The target is flavodoxin from Bacillales, or possibly one domain of it: MTHTIYIVLTKTGTLLSKAIGMYTGKEMNHASIAFDEGLFEMYSFGRRQLNNPLSGGFLREDAERGLFELADCVIYRCTISHYQYLDMMKIVRYMYWNRNRYKYNFIGLFGVVMQKEVRRERAYFCSQFVATLLKVGGLKVYQNPALMTPHCLAQLPYLEKVFAGKLADYLQGVRAPVMLYG

The starting design is a 72-residue minibinder: NNDKNIIEAAKLALKVAKEMKKQIEAKAASGEEDEEEAEELIDMLDMVMDGLKEVEDEAKELYEEAEKLKNQ

Co-folded model of the target and the binder:
């Protein structure tokens, strides 16, 4: 039994990501991991409140709402074993049940800009979370998760690009049921 | 030692955030960036700088407590 997982890179246009992009000259995408083609089980670390960059943590993301509604994206996939899936989902479920204990690692994100590893207890930024989860699942990530960028995730050799365009268009293609006579 | 690393990281992040703010202000003054967008970015960076300072202060308190215990 095997499972397919998806790495979703989106241009969400958050104020912090824009500021970092202006400073570095490199676009800073948002990174999420999903466990189904329809992106119903999509997870990352991000803001809980749009108006407060410090109010963030673990999120089950709704690909149809908020900043995702108009987002450009690139979506990658790879196949994993059932045991790799179980290892990853154990972490995801634990983080979901304990989500109030997790925070967004905004200092670590600055650490990426400065090439300085910053690890904080129960704190992750988006690409750090994705890389950590891949590593828990036994996949090689080729970079310290605390220094992982969405660009580096896109370079992982086992990923297959399966879509580039508007996230809403992707979802229309994979979520739309075929209605017979209705 | 982790507290000391966090203190150093917070100080460097504050420096970077201040540089980002200056860059955005300069771009707004020159017309390279929309003034309303620049204000939003600056307000967000001010909030981030406040948060960074809070983390730095907390880490300093923890570091100083650890140093006292080490000298007993």

Every structure and outcome here is a computer prediction, not a laboratory measurement.

What happens when the binder takes on two aromatic rings, E19W and M44F? E19 hydrogen-bonds to the target's Y23, and M44 lies against its L15, L16 and P53. The design scores far below the starting sequence, which remains the incumbent, the best so far. It cannot be placed reliably on the target, perhaps because one or both rings need more room than is available.

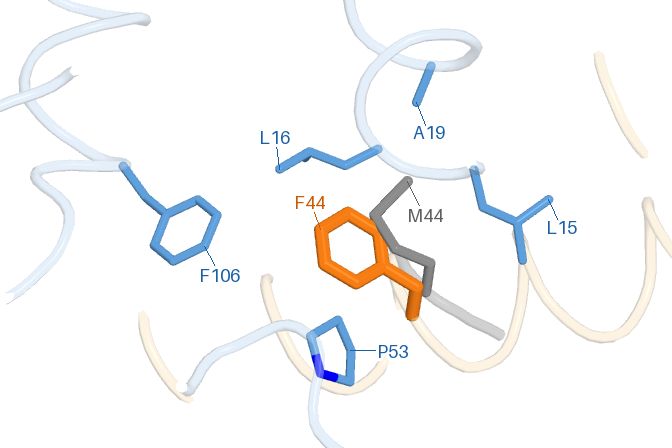
The binder's M44F near target L15, L16 and P53, with the old side chain gray, the new one orange and target residues blue. Only one of the repeated predictions is pictured each time, with dashes for its possible hydrogen bonds; the text goes by what most predictions agree on, which may be fewer bonds.

How do E8R, E19K and V55F fare together? E8 grazes target K116, E19 bonds to target Y23, and V55 meets target I107 and R120. The swaps are expected to reduce affinity. R8 finds no lasting partner, K19 only brushes Y23, and F55 keeps I107 but loses R120. Binder N5 also loses its hydrogen bond to K116, possibly because the positive R8 disturbs that lysine.

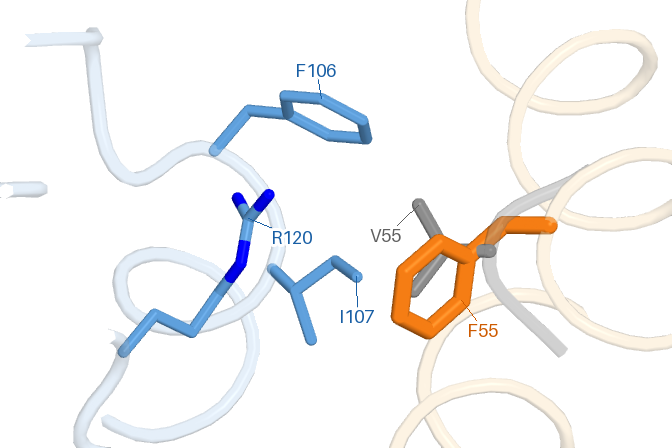
V55F beside target F106, I107 and R120.

What about E40V with M44L? Both original residues rest against target L15, and M44 also reaches target L16 and P53. This pair scores far below the incumbent, with no dependable binding mode. Branched leucine may fit poorly where flexible methionine could adapt, though valine, which tends to weaken helices, could also be responsible.

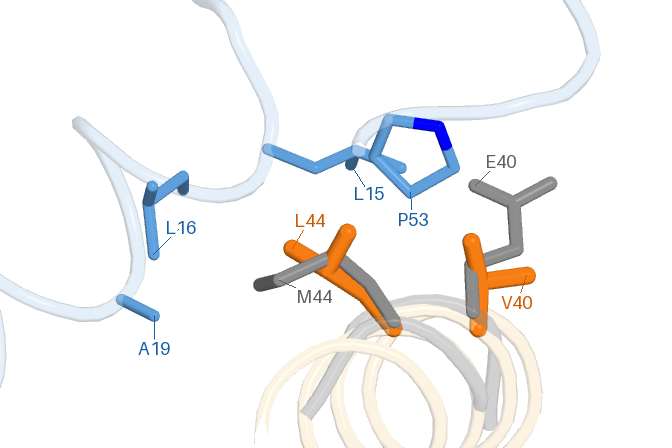
M44L and E40V with target L15, L16, A19 and P53.

Does the first helix benefit from L12Y and Q23I? L12 contacts the target's M114, and Q23 lies along its Y23. The design is expected to reduce affinity sharply, and its position on the target becomes uncertain. Tyrosine may be too bulky beside M114, or isoleucine a poor substitute for the long, polar glutamine.

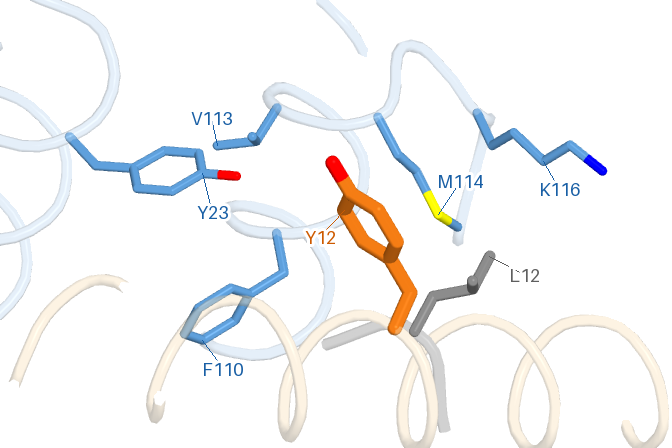
L12Y among target Y23, F110, V113, M114 and K116.

Where do N2E and L52Y lead? N2 skims target R119, while L52 sits against target F106 and I107. The result falls far below the incumbent and yields no trustworthy complex. Tyrosine brings both bulk and a hydroxyl to a greasy patch, a plausible cost, although N2E is not tested separately.

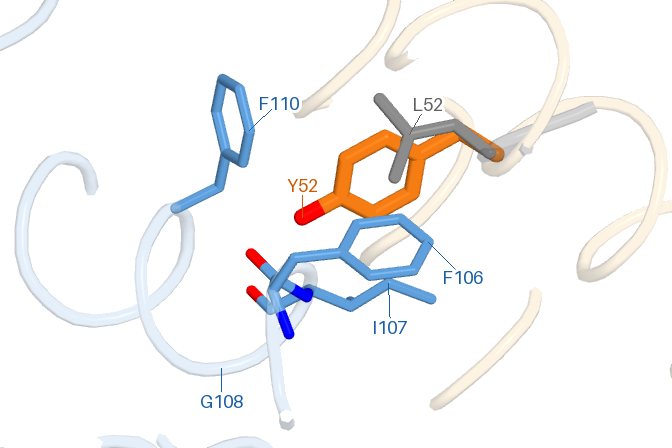
L52Y, laid onto the earlier design's pose, near target F106, I107 and F110.

What is the effect of E8L, A17G and L52N? On the target, E8 lightly touches K116, A17 meets F110, and L52 covers F106 and I107. Affinity is predicted to drop steeply, and the binder has no clear placement. Asparagine is a polar replacement for a hydrophobic contact, and glycine tends to loosen a helix, so either could contribute.

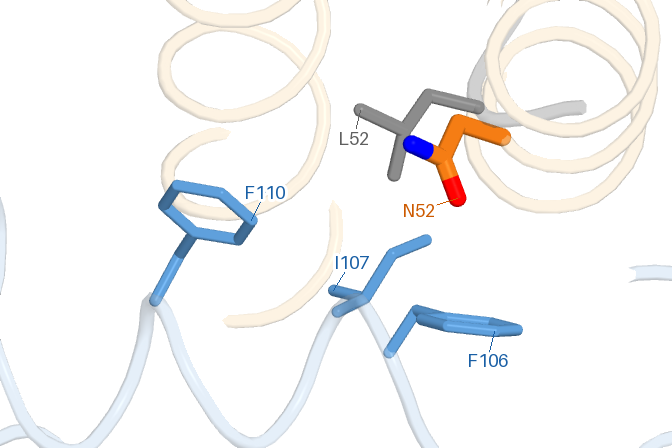
L52N facing target F106, I107 and F110.

How does the second helix respond to M47Q, G51P and L52I? M47 contacts the target's N52 and P53, G51 just reaches its L54 and F106, and L52 rests on its F106 and I107. The design scores about level with the incumbent, which stays. Q47 keeps P53, P51 meets L54, and I52 trades F106 for F110, while binder V48 picks up F106. The hydrophobic contacts seem to be redistributed with little net effect, despite proline's tendency to disrupt helices.

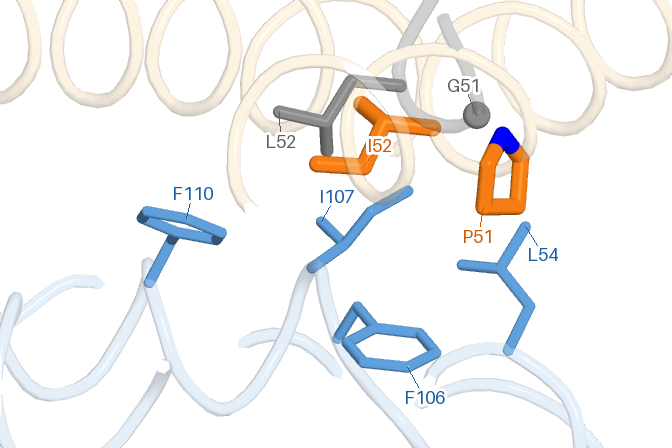
L52I and G51P with target L54, F106, I107 and F110.

What if one side chain grows and another shrinks, with V16L and M44A? V16 touches the target's Y23, F110 and M114, and M44 its L15, L16 and P53. The pair is expected to enhance affinity and becomes the incumbent. The new leucine adds target V113, while A44 retains L15 and P53. Binder L41, L45 and V48 gain contacts with target M22, A19 and L16, respectively. Leucine probably fills its space better, and alanine may let the second helix settle closer, consistent with the poor showing of F44 and L44.

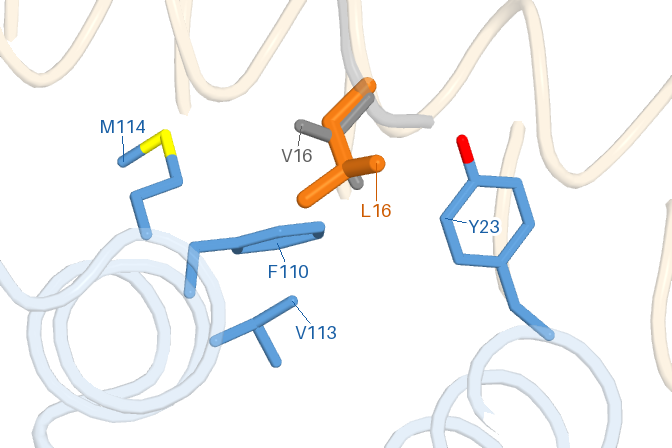
V16L amid target Y23, F110, V113 and M114.

What do L12Q and V55L do to this new incumbent? L12 leans on target M114, and V55 now only grazes target F106, I107 and R120. The design scores above the incumbent, and both swaps carry forward. Q12 still meets M114, while L55 makes fuller contact with F106, I107 and R120. Leucine plausibly supplies reach that valine lacks, without the rigid ring of the earlier F55, though Q12 may share the credit.

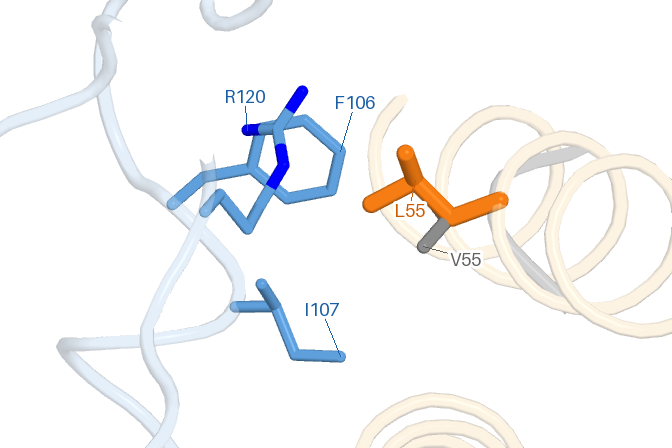
V55L against target F106, I107 and R120.

How do I24Q and L41M compare with the residues they replace? I24 sits at the fringe of target A19 and M22, and L41 spans target L15, K18, A19 and M22. The swaps are expected to reduce affinity greatly, leaving no credible docked arrangement. Methionine preserves hydrophobicity, so shape may matter at 41, or the polar Q24 may unsettle the binder's own packing.

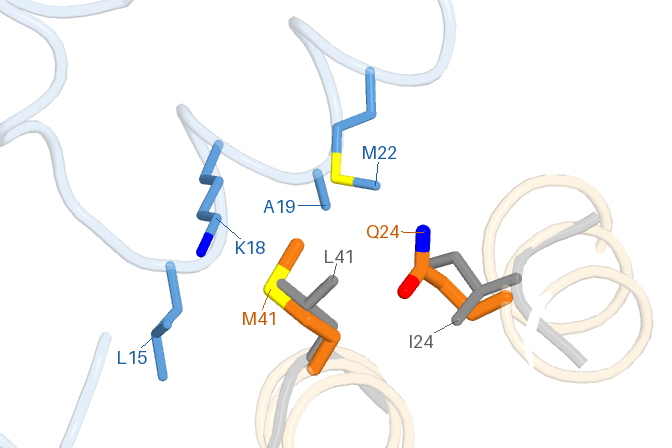
L41M and I24Q near target L15, K18, A19 and M22.

What comes of combining A17S, E19K and M49R? A17 touches target F110, E19 hydrogen-bonds to target Y23, and M49 has no consistent target contact. The trio is expected to enhance affinity and joins the incumbent. S17 stays against F110, K19 gives up the hydrogen bond, and R49 has no steady partner. Binder L16 and M20 regain target M114 and F110, respectively, hinting at a better-seated first helix. The cause is unclear, especially as E19K also appeared in a lower-scoring design.

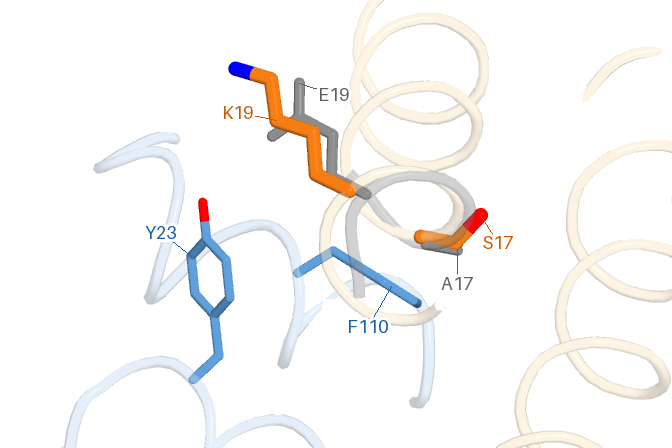
A17S and E19K with target Y23 and F110.

Does the interface suit N2Q, E8K and V48R? In the incumbent, N2 hydrogen-bonds to the backbone of target R119, E8 forms a salt bridge with target K116, and V48 nestles against target L16, P53 and F110. This design scores below the incumbent. Q2 loses the hydrogen bond, and K8 puts positive charge beside K116. R48 bonds to the P53 backbone and reaches target L54 and F106, but that apparently cannot offset the lost polar pairings or a charge among hydrophobic residues.

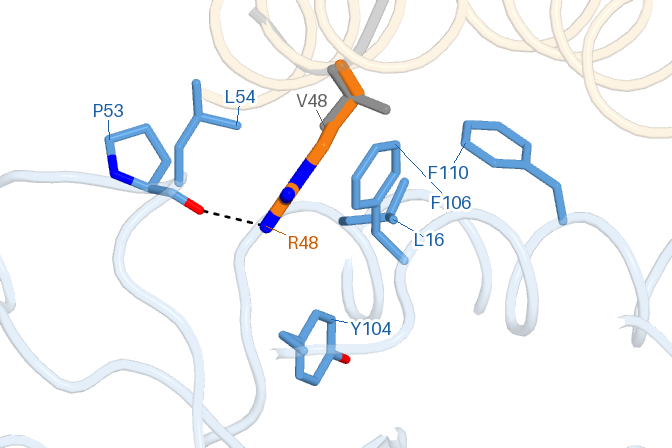
V48R among target L16, P53, L54, F106 and F110.

What follows from the more polar I6T and Q23E? I6 brushes the target's I107, V118, R119 and R120, and Q23 rests on its Y23. A large loss of affinity is predicted. E23 keeps its contact, but T6 loses touch with the target, and binder N2 and N5 lose their hydrogen bonds to target R119, K116 and E117. Isoleucine may help hold this end of the helix in place despite its light contacts.

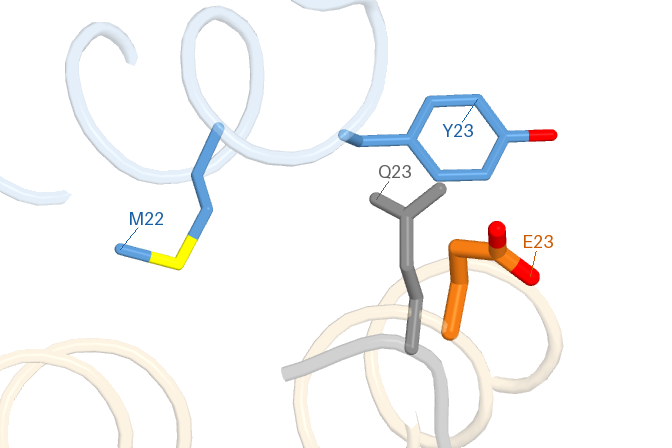
Q23E beside target M22 and Y23.

How does the binder take K27M and M47L? K27 lies against the target's M22, and M47 against its N52 and P53. The design lands far below the incumbent, without a convincing position on the target. An earlier design tolerated glutamine at 47, so this loop may prefer a side chain without leucine's early branch, but losing the lysine could matter as much.

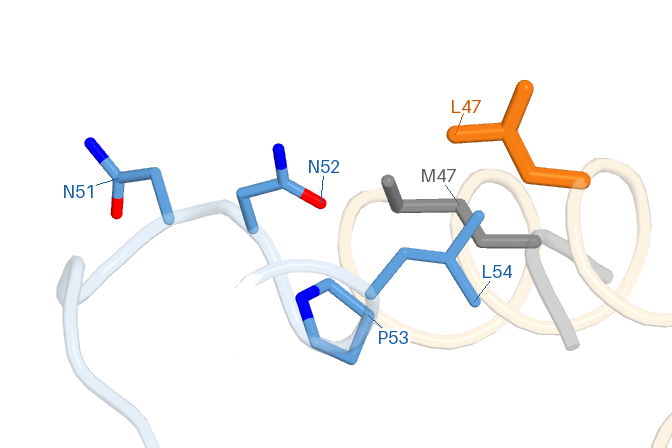
M47L by target N51, N52, P53 and L54.

Is there anything to gain from A13M and L41V? A13 touches target F110, and L41 contacts target L15, K18 and M22. These swaps are expected to reduce affinity substantially. M13 adds target I107 and M114, and V41 trades L15 for A19, but the hydrogen bonds from binder N2 and N5 disappear. The larger residue at 13 may lever the start of the helix away, so extra contacts need not mean a better fit.

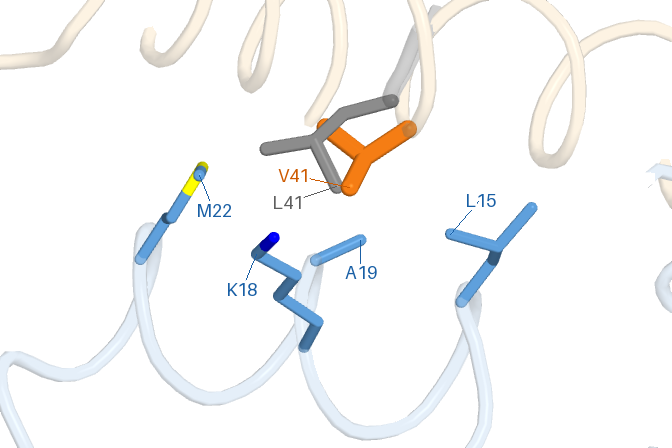
L41V with target L15, K18, A19 and M22.

What about A13F, L16N and L41I? A13 faces the target's F110, binder L16 sits among its Y23, F110, V113 and M114, and L41 meets its L15, K18 and M22. The design scores far below the incumbent, and no reliable complex emerges. Crowding at 13, polarity at 16 and a changed shape at 41 are all plausible causes.

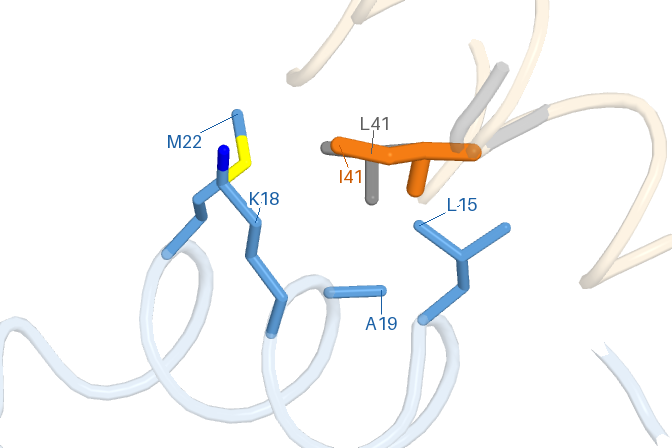
L41I alongside target L15, K18, A19 and M22.

Which way do E33D and L52F move the design? E33, in the binder's loop, touches target M22, while L52 covers target F106, I107 and F110. The pair is expected to reduce affinity. F52 keeps the same partners, but the shorter D33 hardly reaches M22. That weakened contact may be the cost, or the ring may fit less comfortably than leucine.

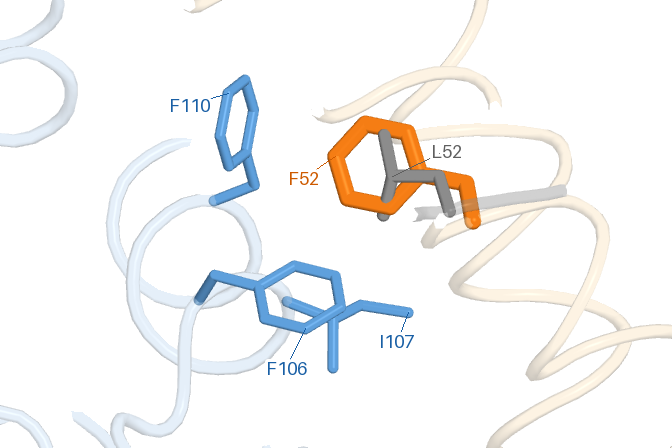
L52F against target F106, I107 and F110.

What results from K27A, L41F and L52V? K27 meets the target's M22, L41 its L15, K18 and M22, and L52 its F106, I107 and F110. The design ranks far below the incumbent, and its binding mode is unresolved. Alanine and valine probably leave gaps, while phenylalanine may crowd position 41.

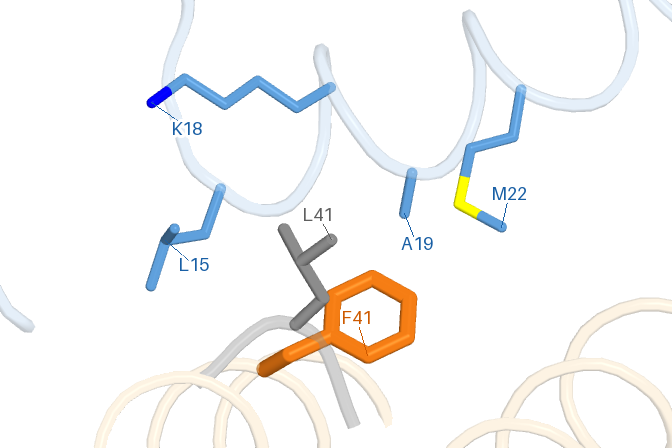
L41F near target L15, K18, A19 and M22.

The best design overall carries L12Q, V16L, A17S, E19K, M44A, M49R and V55L. It scores far above the start and has a confidently predicted interface.

Its sequence is: NNDKNIIEAAKQALKLSKKMKKQIEAKAASGEEDEEEAEELIDALDMVRDGLKELEDEAKELYEEAEKLKNQ

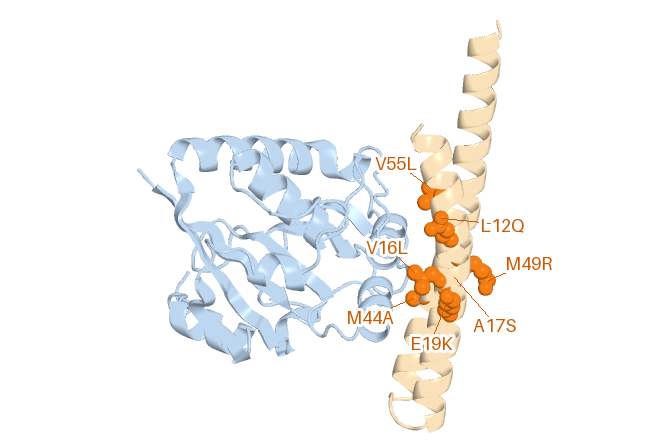
The whole final complex, with the target pale blue, the binder pale orange and side chains that differ from the start as orange spheres.

The predictions favor two helices presenting medium-sized hydrophobic side chains to this target, although swaps always came in groups, so preferences at single positions remain inferences. Binder L16 and M20 cover target Y23 and F110, while L52 and L55 cover target F106 and I107. Binder V48 and M47 meet the target's P53 loop. Leucine looks especially suitable at 41, against target L15, K18 and M22: every design replacing it scores far lower. Small residues are favored at binder positions 13, 17 and 44.

Around that core, the predictions favor keeping the hydrogen bonds from binder N2 and N5, the neighboring I6, an acidic residue at 8 opposite target K116, and the long K27 and E33 beside target M22. They argue against new aromatic rings in the interface, positive charge next to K116, and polar replacements at binder positions 16, 48 and 52.